The target is a bacterial HTH GntR-type domain-containing protein: MIQLNYRDARPIYEQVRDGLRHLVVTGALQAGDKLPSVRALASSLAINPNTIQRAYESLEQEGYLYTVAGKGSFAAPQADVNAARRDRLLREFDASAAELLFLGMTAGELAGRLEAAARQTVREERSYD

The starting binder is a nanobody: QVQLVETGGGLVQTGGSLRLSCKASGRLFFFYEMGWFRQAPGKERDFVAKIGISARKTTYADSVKGRFTISRDNASNMVYLLMNNLKPEDTAVYYCAAKDELFPRPSGELGMDYWGQGTQVTVSS

Predicted complex (target, then binder):
């Protein structure tokens, strides 16, 4: 049995969605890579296929996956990521930054946190091609 | 629980070739980064090659680059290491290893979550 993070308060579909999104964002899944079918992944995780279906549909709406009829679901190119999602993330970032500044953090401290986050978001280069 | 079983080790002459295989029993093999490591007598376990969830993402130790090729087959849950132009310094126990990338765990030995029992490769002069 593959274990989900049961200390996570988010619904199971959000945990799956967010895990898959992270693989696309970090480049662990590259553009054009085929994902397992909804049923195969649901079986592997021992969860309801509707949960996986909902996660795949959410990722497709956000622009991280695309579907080819008869062929399955695939990781989308970075350029296809939904602009509305990017804009929402920027608004959330700005709101959080503003509150942290009000609470007494300096801009330098925030920049340091951003640099640390960039170091944790590792993009591996292919060894050829 | 994931089990990794290596096969294909053996004795080979300098300049020869071997292909190592690793069968993974895990249900989420698609989401594992897979790797090969080796431990020569009296030495620490050392990195040889890794292949990502995307088969196009491969990394090699400098000492094997150009001679070894890692590949994977998700349909059969297999990872391979094709070793060409073998040298005596390639003699070691070779280990298959896996890391769950979908649901990451606290770091394990050399950044990997699961290890095989190893297969001996001996390169004679």
């Amino acid at each position: 049995m593959i274990q989900l993070n049961y200390r996570d308060a988010r619904p199971i579909y959000e945990q799956v969605r967010d895990g898959l999104r992270h693989l696309v964002v970090t480049g662990a899944l590259q553009a054009g890579d085929k994902l397992p079918s909804v049923r195969a992944l649901a079986s592997s995780l021992a969860i309801n296929p509707n949960t996986i279906q909902r996660a795949y549909e959410s990722l497709e709406q956000e622009g991280y996956l695309y579907t080819v009829a008869g062929k399955g679901s695939f990781a989308a190119p970075q350029a296809d990521v939904n602009a509305a999602r990017r804009d929402r993330l920027l608004r959330e970032f700005d709101a959080s930054a503003a509150e942290l500044l009000f609470l007494g953090m300096t801009a330098g401290e925030l920049a340091g946190r951003l640099e640390a986050a960039a170091r944790q978001t590792v993009r591996e280069e292919r060894s050829y091609d | 629980q994931v089990q990794l079983v290596e096969t294909g080790g053996g004795l080979v002459q300098t300049g020869g070739s071997l292909r190592l295989s690793c069968k993974a029993s895990g249900r989420l093999f698609f989401f594992y980064e897979m790797g090969w490591f080796r431990q020569a007598p009296g030495k620490e376990r050392d990195f040889v090659a890794k292949i990502g969830i995307s088969a196009r993402k491969t990394t090699y130790a400098d000492s094997v680059k150009g001679r070894f090729t890692i590949s994977r087959d998700n349909a059969s849950n297999m990872v391979y290491l094709l070793m060409n132009n073998l040298k005596p310094e390639d003699t070691a126990v070779y280990y298959c290893a896996a890391k769950d990338e979908l649901f990451p765990r606290p770091s394990g030995e050399l950044g990997m979550d699961y290890w095989g029992q190893g297969t001996q490769v001996t390169v004679s002069s």

The site combines a greasy helical patch (target Leu20, Leu23, Leu41 and Leu45), a neighboring loop carrying Gln30, Asp33 and Pro36, and the target's C-terminal stretch. The nanobody meets it with its three binding loops, CDR1, CDR2 and CDR3. Numbering is sequential along each chain, not an antibody scheme. Edited residues are always the binder's, and the residues they touch are the target's.

All structures and binding outcomes here are computer predictions, not laboratory measurements. Each round edits the best design so far and is compared with it.

Problem: Is predicted binding weaker or stronger with R27G and Y32F? In CDR1, Arg27 rests against target Ser44 and hydrogen-bonds to it through its backbone. Tyr32 has no steady partner.

Solution: Neither, so the starting design stays. Neither new residue holds a contact, and binder Ser54 loses its backbone bond to target Ala28. These interactions appear dispensable.

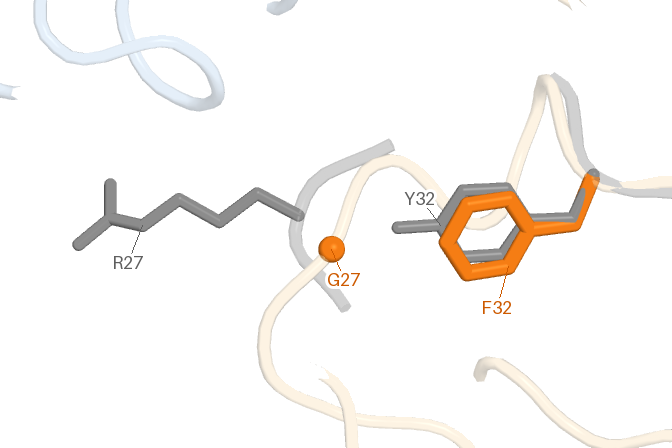
R27G and Y32F, with the old binder laid onto the new pose and no target residue near enough to draw; close-ups show old side chains gray, new ones orange and target residues blue. In every panel, a dashed line is a polar contact in that particular model; only those that persist from model to model count as bonds in the text.

Problem: Would a variant with F30P and F103W be expected to outcompete the best design so far? Phe30 in CDR1 lies against target Leu29 and Pro36, and Phe103 in CDR3 against Leu45.

Solution: No, plausibly it would lose badly. No reliable pose emerges. Proline restricts the backbone and tryptophan needs more room, so either could be responsible.

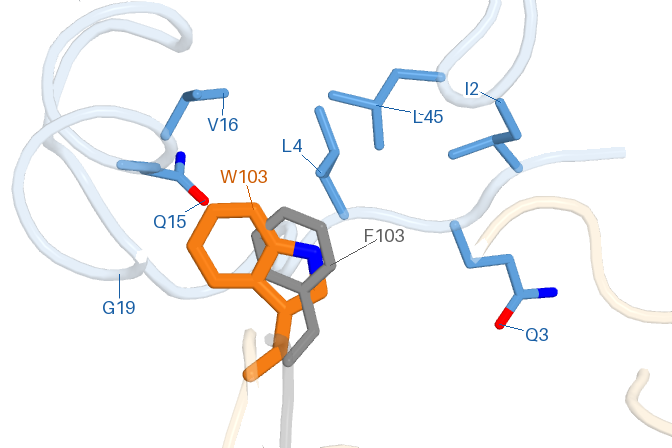
F103W with target Leu4, Gln15, Val16 and Leu45.

Problem: Which word fits predicted binding after L28I and K57R, stronger or weaker? Leu28 in CDR1 touches target Leu45. Lys57 in CDR2 leans on Gln30, bonds to the Gly27 backbone and forms a salt bridge with Glu124.

Solution: Neither; about equal, and the edits are dropped. Ile28 touches Ser44 instead. Arg57 bonds to the backbones of Gly27 and Glu124 and lies against Gln30 and Tyr128. The salt bridge is gone, hinting that it matters little.

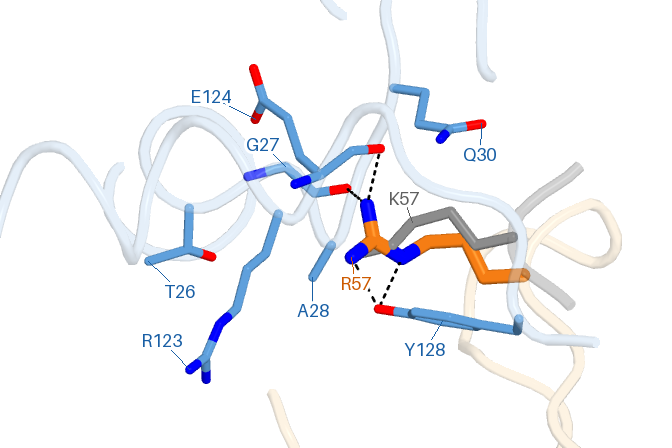
K57R with target Gly27, Gln30, Glu124 and Tyr128.

Problem: Does modelled binding survive L28N and S54G intact? Leu28 touches target Leu45. Ser54 in CDR2 hydrogen-bonds to Gln30 and Asp33 and, backbone to backbone, to Ala28.

Solution: No, it weakens. Asn28 still reaches Leu45, but Gly54 holds nothing, the pose shifts, and binder Arg56 loses part of its grip. The missing serine hydroxyl is a likely cause, though the polar asparagine may contribute.

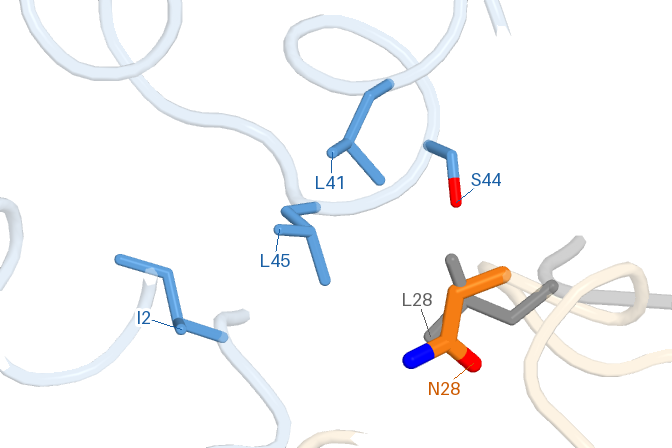
L28N with target Leu41, Ser44 and Leu45.

Problem: Is the binder predicted to be weaker or stronger with L28Y and F31V? Leu28 meets target Leu45, while Phe31 in CDR1 nestles among Leu20, Leu23, Pro36 and Leu41.

Solution: Weaker. Tyr28 finds no steady partner, Val31 only grazes Leu41, and binder Arg27 leaves Ser44. Valine is probably too short to fill this greasy hollow, although the edits cannot be separated.

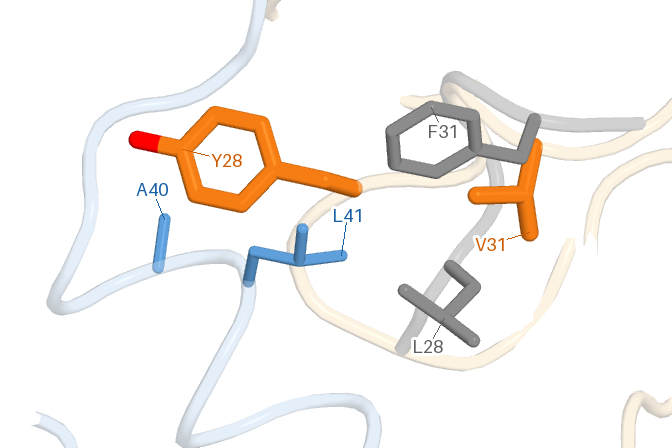
L28Y and F31V with target Ala40 and Leu41, the old binder laid onto the new pose.

Problem: Would S54D with L102F be expected to beat the best design so far? Ser54 bonds to target Ala28, Gln30 and Asp33. Leu102 in CDR3 sits against Gly19 and Leu20.

Solution: No, plausibly it would lose by a wide margin. The prediction settles on no dependable pose. Aspartate may repel Asp33, and phenylalanine may be too bulky where leucine lies close against the helix.

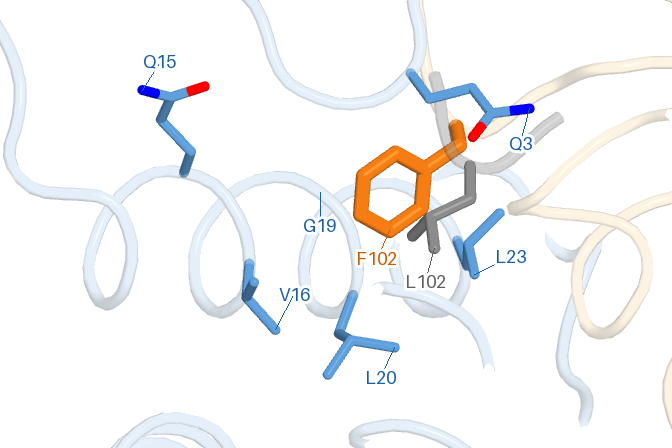
L102F with target Val16, Gly19, Leu20 and Leu23.

Problem: Stronger or weaker: which describes computed binding with I53F and S54R? Ile53 in CDR2 touches target Leu23, Ala28 and Leu29, next to Ser54 and its bonds to the Gln30 loop.

Solution: Much weaker, with no trustworthy pose. Arginine could in principle pair with Asp33, but enlarging both neighbors may overcrowd this spot.

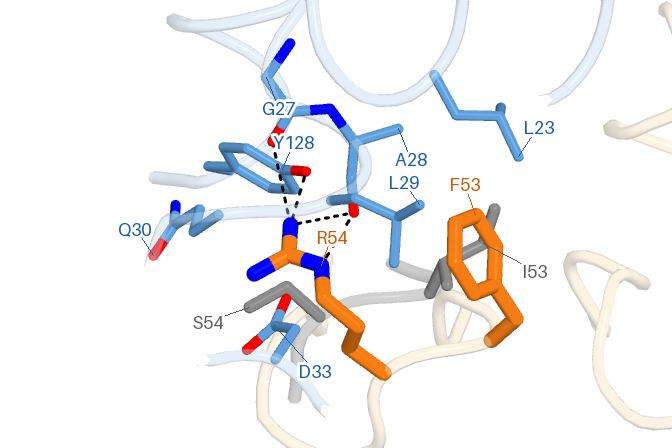
I53F and S54R with target Leu23, Ala28, Leu29, Gln30 and Asp33.

Problem: Does predicted binding come through L28G and S54D intact? Leu28 contacts target Leu45, and Ser54 bonds to Ala28, Gln30 and Asp33.

Solution: No, it weakens. The pose shifts, Gly28 bonds to Ser44 through its backbone, and binder Phe30 loses target Leu29. Asp54 sits near Asp33, so repulsion between like charges probably contributes.

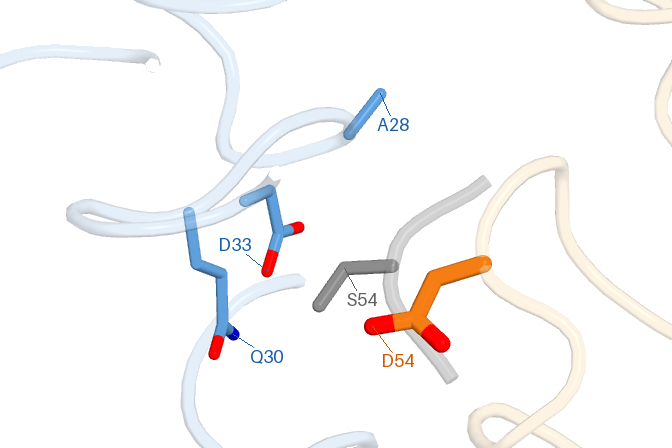
S54D with target Ala28, Gln30 and Asp33.

Problem: Weaker or stronger in the prediction: the binder with R27P and L28F? Arg27 touches and bonds to target Ser44, and Leu28 touches Leu45.

Solution: Neither, so nothing is carried forward. Pro27 rests on Ser44 without the hydrogen bond, and Phe28 takes over the Leu45 contact. This edge of the interface seems tolerant of different shapes.

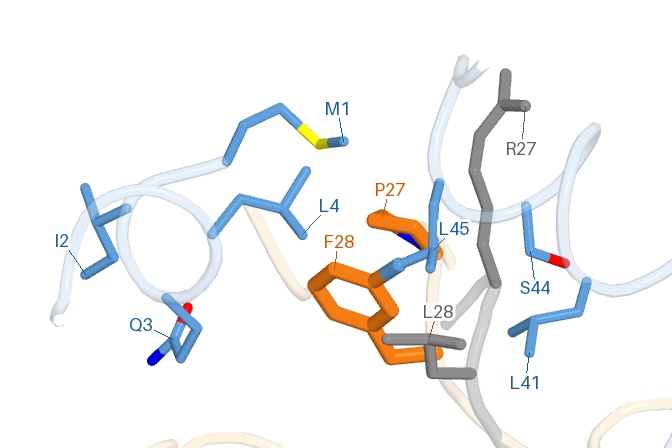
R27P and L28F with target Leu41, Ser44 and Leu45.

Problem: Would F31L with F103L be expected to outcompete the best design so far? Phe31 sits among target Leu20, Leu23, Pro36 and Leu41, and Phe103 covers Leu45.

Solution: No, plausibly it would lose heavily. No convincing pose is found. Both positions stay hydrophobic, which suggests that at least one also needs the size or flat face of a ring.

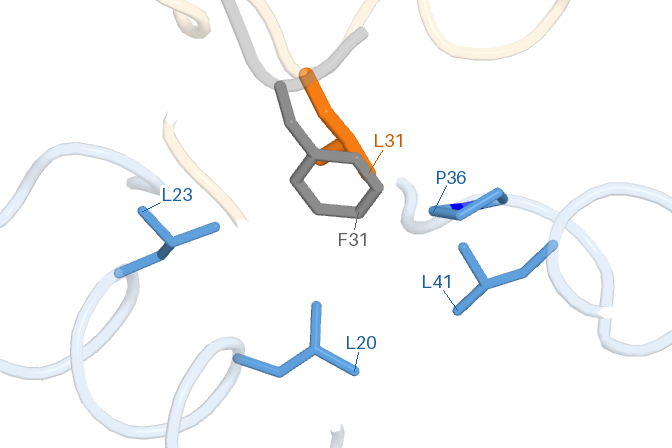
F31L with target Leu20, Leu23, Pro36 and Leu41.

Problem: Is stronger or weaker the word for modelled binding with F30S and K57R? Phe30 covers target Leu29 and Pro36, and Lys57 engages Gly27, Gln30 and Glu124.

Solution: Weaker. Ser30 only brushes Pro36, while Arg57 keeps the Gln30 contact and the Glu124 salt bridge. Since K57R was tolerated alongside L28I, losing the hydrophobic ring is the likelier cause.

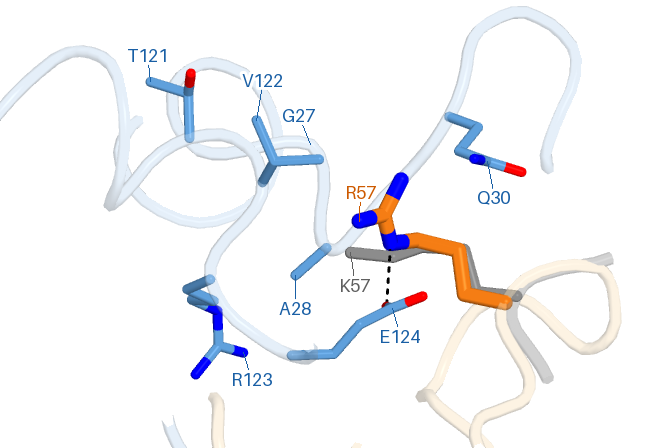
K57R with target Gly27, Gln30 and Glu124.

Problem: Does computed binding survive R56K and E101H intact? Arg56 in CDR2 bonds to target Gln30 and the Ala31 backbone and forms a salt bridge with Asp33. Glu101 in CDR3 grazes Leu23.

Solution: No, it weakens. His101 settles against Leu23, but Lys56 retains only a faint touch on Gln30. Charge alone seems insufficient: arginine's broad tip can bond in several directions, which may be what this loop needs.

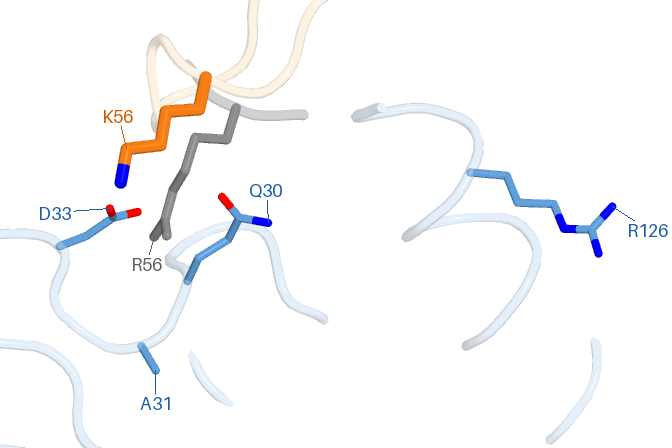
R56K with target Gln30, Ala31 and Asp33.

Problem: Is binding expected to be weaker or stronger with F31Y and R56F? Phe31 fills the hollow by target Leu20, and Arg56 links Gln30, Ala31 and Asp33.

Solution: Weaker. Tyr31 keeps Leu23, Pro36 and Leu41 but loses Leu20, and Phe56 has no steady partner. Losing arginine's polar bonds probably hurts again, and tyrosine's hydroxyl may suit the hollow poorly.

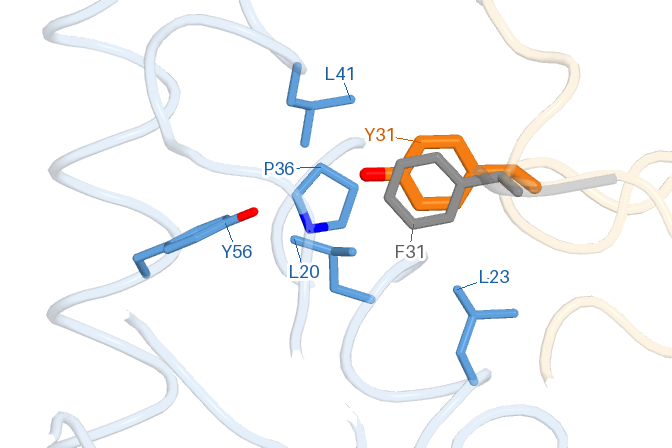
F31Y with target Leu20, Leu23, Pro36 and Leu41.

Problem: Would K57L with E101L be expected to outcompete the best design so far? Lys57 contacts target Gly27 and Gln30 and pairs with Glu124, while Glu101 skims Leu23.

Solution: Yes, plausibly it would, and this becomes the best design so far. Leu57 lies against Gln30, and Leu101 lightly touches Leu23 and Ala28. The contacts do not explain the gain, since the salt bridge and some of binder Ser54's bonds disappear. Removing a charge beside greasy Leu23 may help, but neither edit is tested alone.

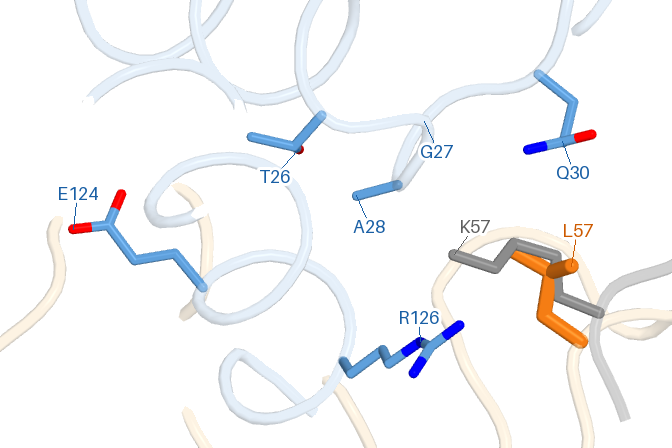
K57L with target Gly27, Gln30 and Glu124.

Problem: Which fits predicted binding with L101F and F103W, stronger or weaker? Leu101 skims target Leu23 and Ala28. Phe103 now touches Leu4, Gln15, Val16 and Leu45.

Solution: Far weaker. Phe101 rests on Leu23 and makes a backbone bond with Ile2, but Trp103 keeps only Leu4 and Leu45, and binder Leu102 loses Gly19 and Leu20. The larger rings seem to pry CDR3 off the helix.

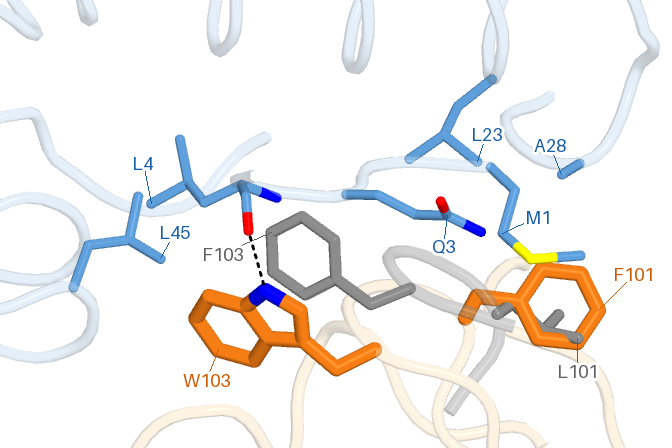
L101F and F103W with target Leu4, Leu23, Ala28 and Leu45, the old binder laid onto the new pose.

Problem: Does modelled binding survive R27N and T59V intact? Arg27 touches and bonds to target Ser44, and Thr59 in CDR2 grazes Asp129.

Solution: Yes, intact but no better, so the edits are not kept. Asn27 preserves the Ser44 interactions, as suits a bond made by the backbone. Val59 touches Arg126 with no evident benefit.

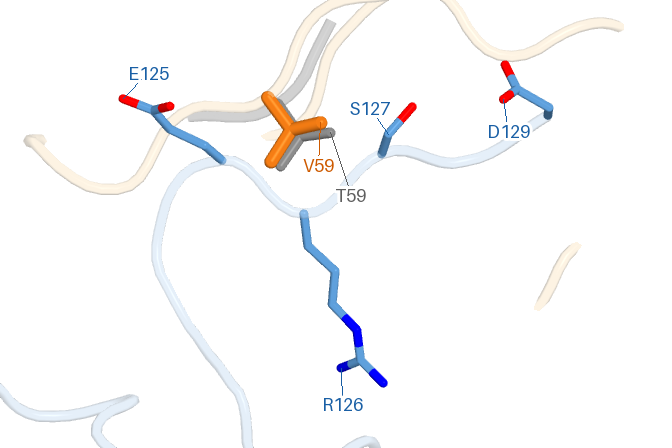
T59V with target Arg126, Ser127 and Asp129.

Problem: Is predicted binding weaker or stronger with R27S and L102A? Arg27 meets target Ser44, and Leu102 lies on Gly19 and Leu20.

Solution: Much weaker. Ser27 keeps the backbone bond, but the pose shifts and Ala102 touches Leu23 instead. Binder Phe31 loses Pro36, and Phe103 loses Gln15 and Leu45. Position 27 has tolerated other edits, so the likelier explanation is that Leu102 anchors the surrounding packing.

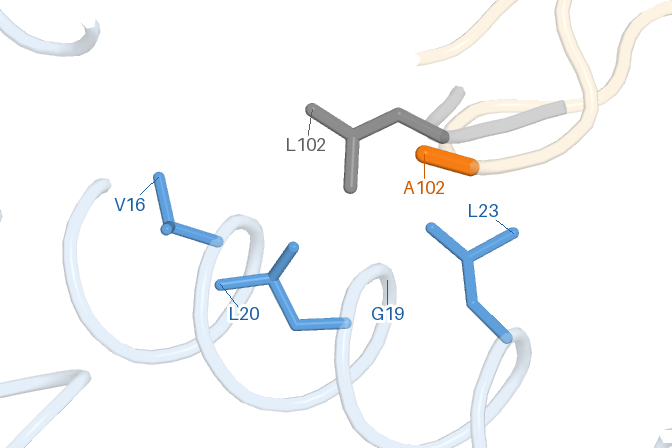
L102A with target Gly19, Leu20 and Leu23.

Problem: Would T58R with T59G be expected to outcompete the best design so far? In CDR2, Thr58 has no steady partner, and Thr59 only brushes target Asp129.

Solution: Yes, plausibly it would, and both edits are kept. The pose shifts, and Arg58 bonds backbone to backbone with Asp129, while Gly59 lightly touches Tyr128 and Asp129. Binder Glu33 gains a hydrogen bond to Tyr128, and binder Lys50 bonds to Ser127. Glycine may make room for the target's tail, and arginine may favor its acidic end, but their contributions cannot be separated.

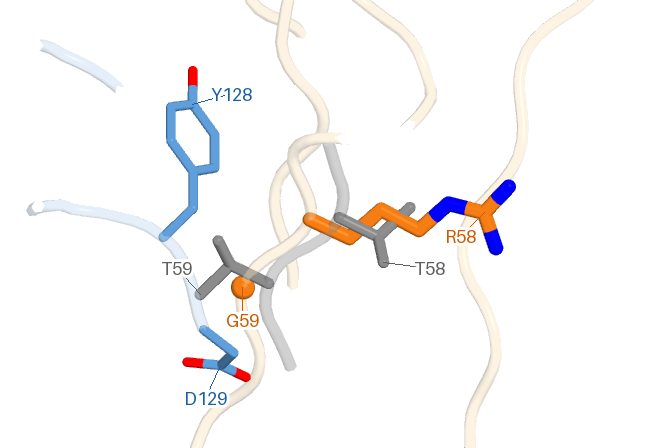
T58R and T59G with target Tyr128 and Asp129.

The best design overall carries K57L, T58R, T59G and E101L: QVQLVETGGGLVQTGGSLRLSCKASGRLFFFYEMGWFRQAPGKERDFVAKIGISARLRGYADSVKGRFTISRDNASNMVYLLMNNLKPEDTAVYYCAAKDLLFPRPSGELGMDYWGQGTQVTVSS

It is predicted to bind far better than the start, though confidence in its interface is only moderate.

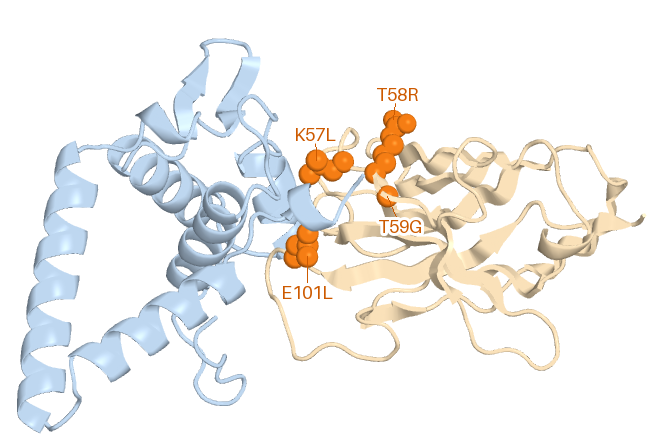
The final complex, with the target pale blue, the binder pale orange and side chains that differ from the start as orange spheres.

The predictions favor a closely fitted hydrophobic center. Binder Phe31 fills the hollow among target Leu20, Leu23, Pro36 and Leu41. Phe30 covers Leu29 and Pro36, Ile53 meets Leu23, Leu102 lies on Gly19 and Leu20, and Phe103 reaches Gln15 and Leu45. Beside these, they favor a small hydroxyl at binder position 54 and arginine at 56 to hold the target's Gln30 and Asp33 loop.

They also favor leucines at binder positions 57 and 101 together, and Arg58 with Gly59 along the target's tail. Position 27 is permissive, and 28 accepts isoleucine or phenylalanine. With the caution that every edit was tested in a pair, the predictions argue against shrinking or enlarging the central hydrophobic side chains, replacing binder Arg56, or placing an acid next to target Asp33.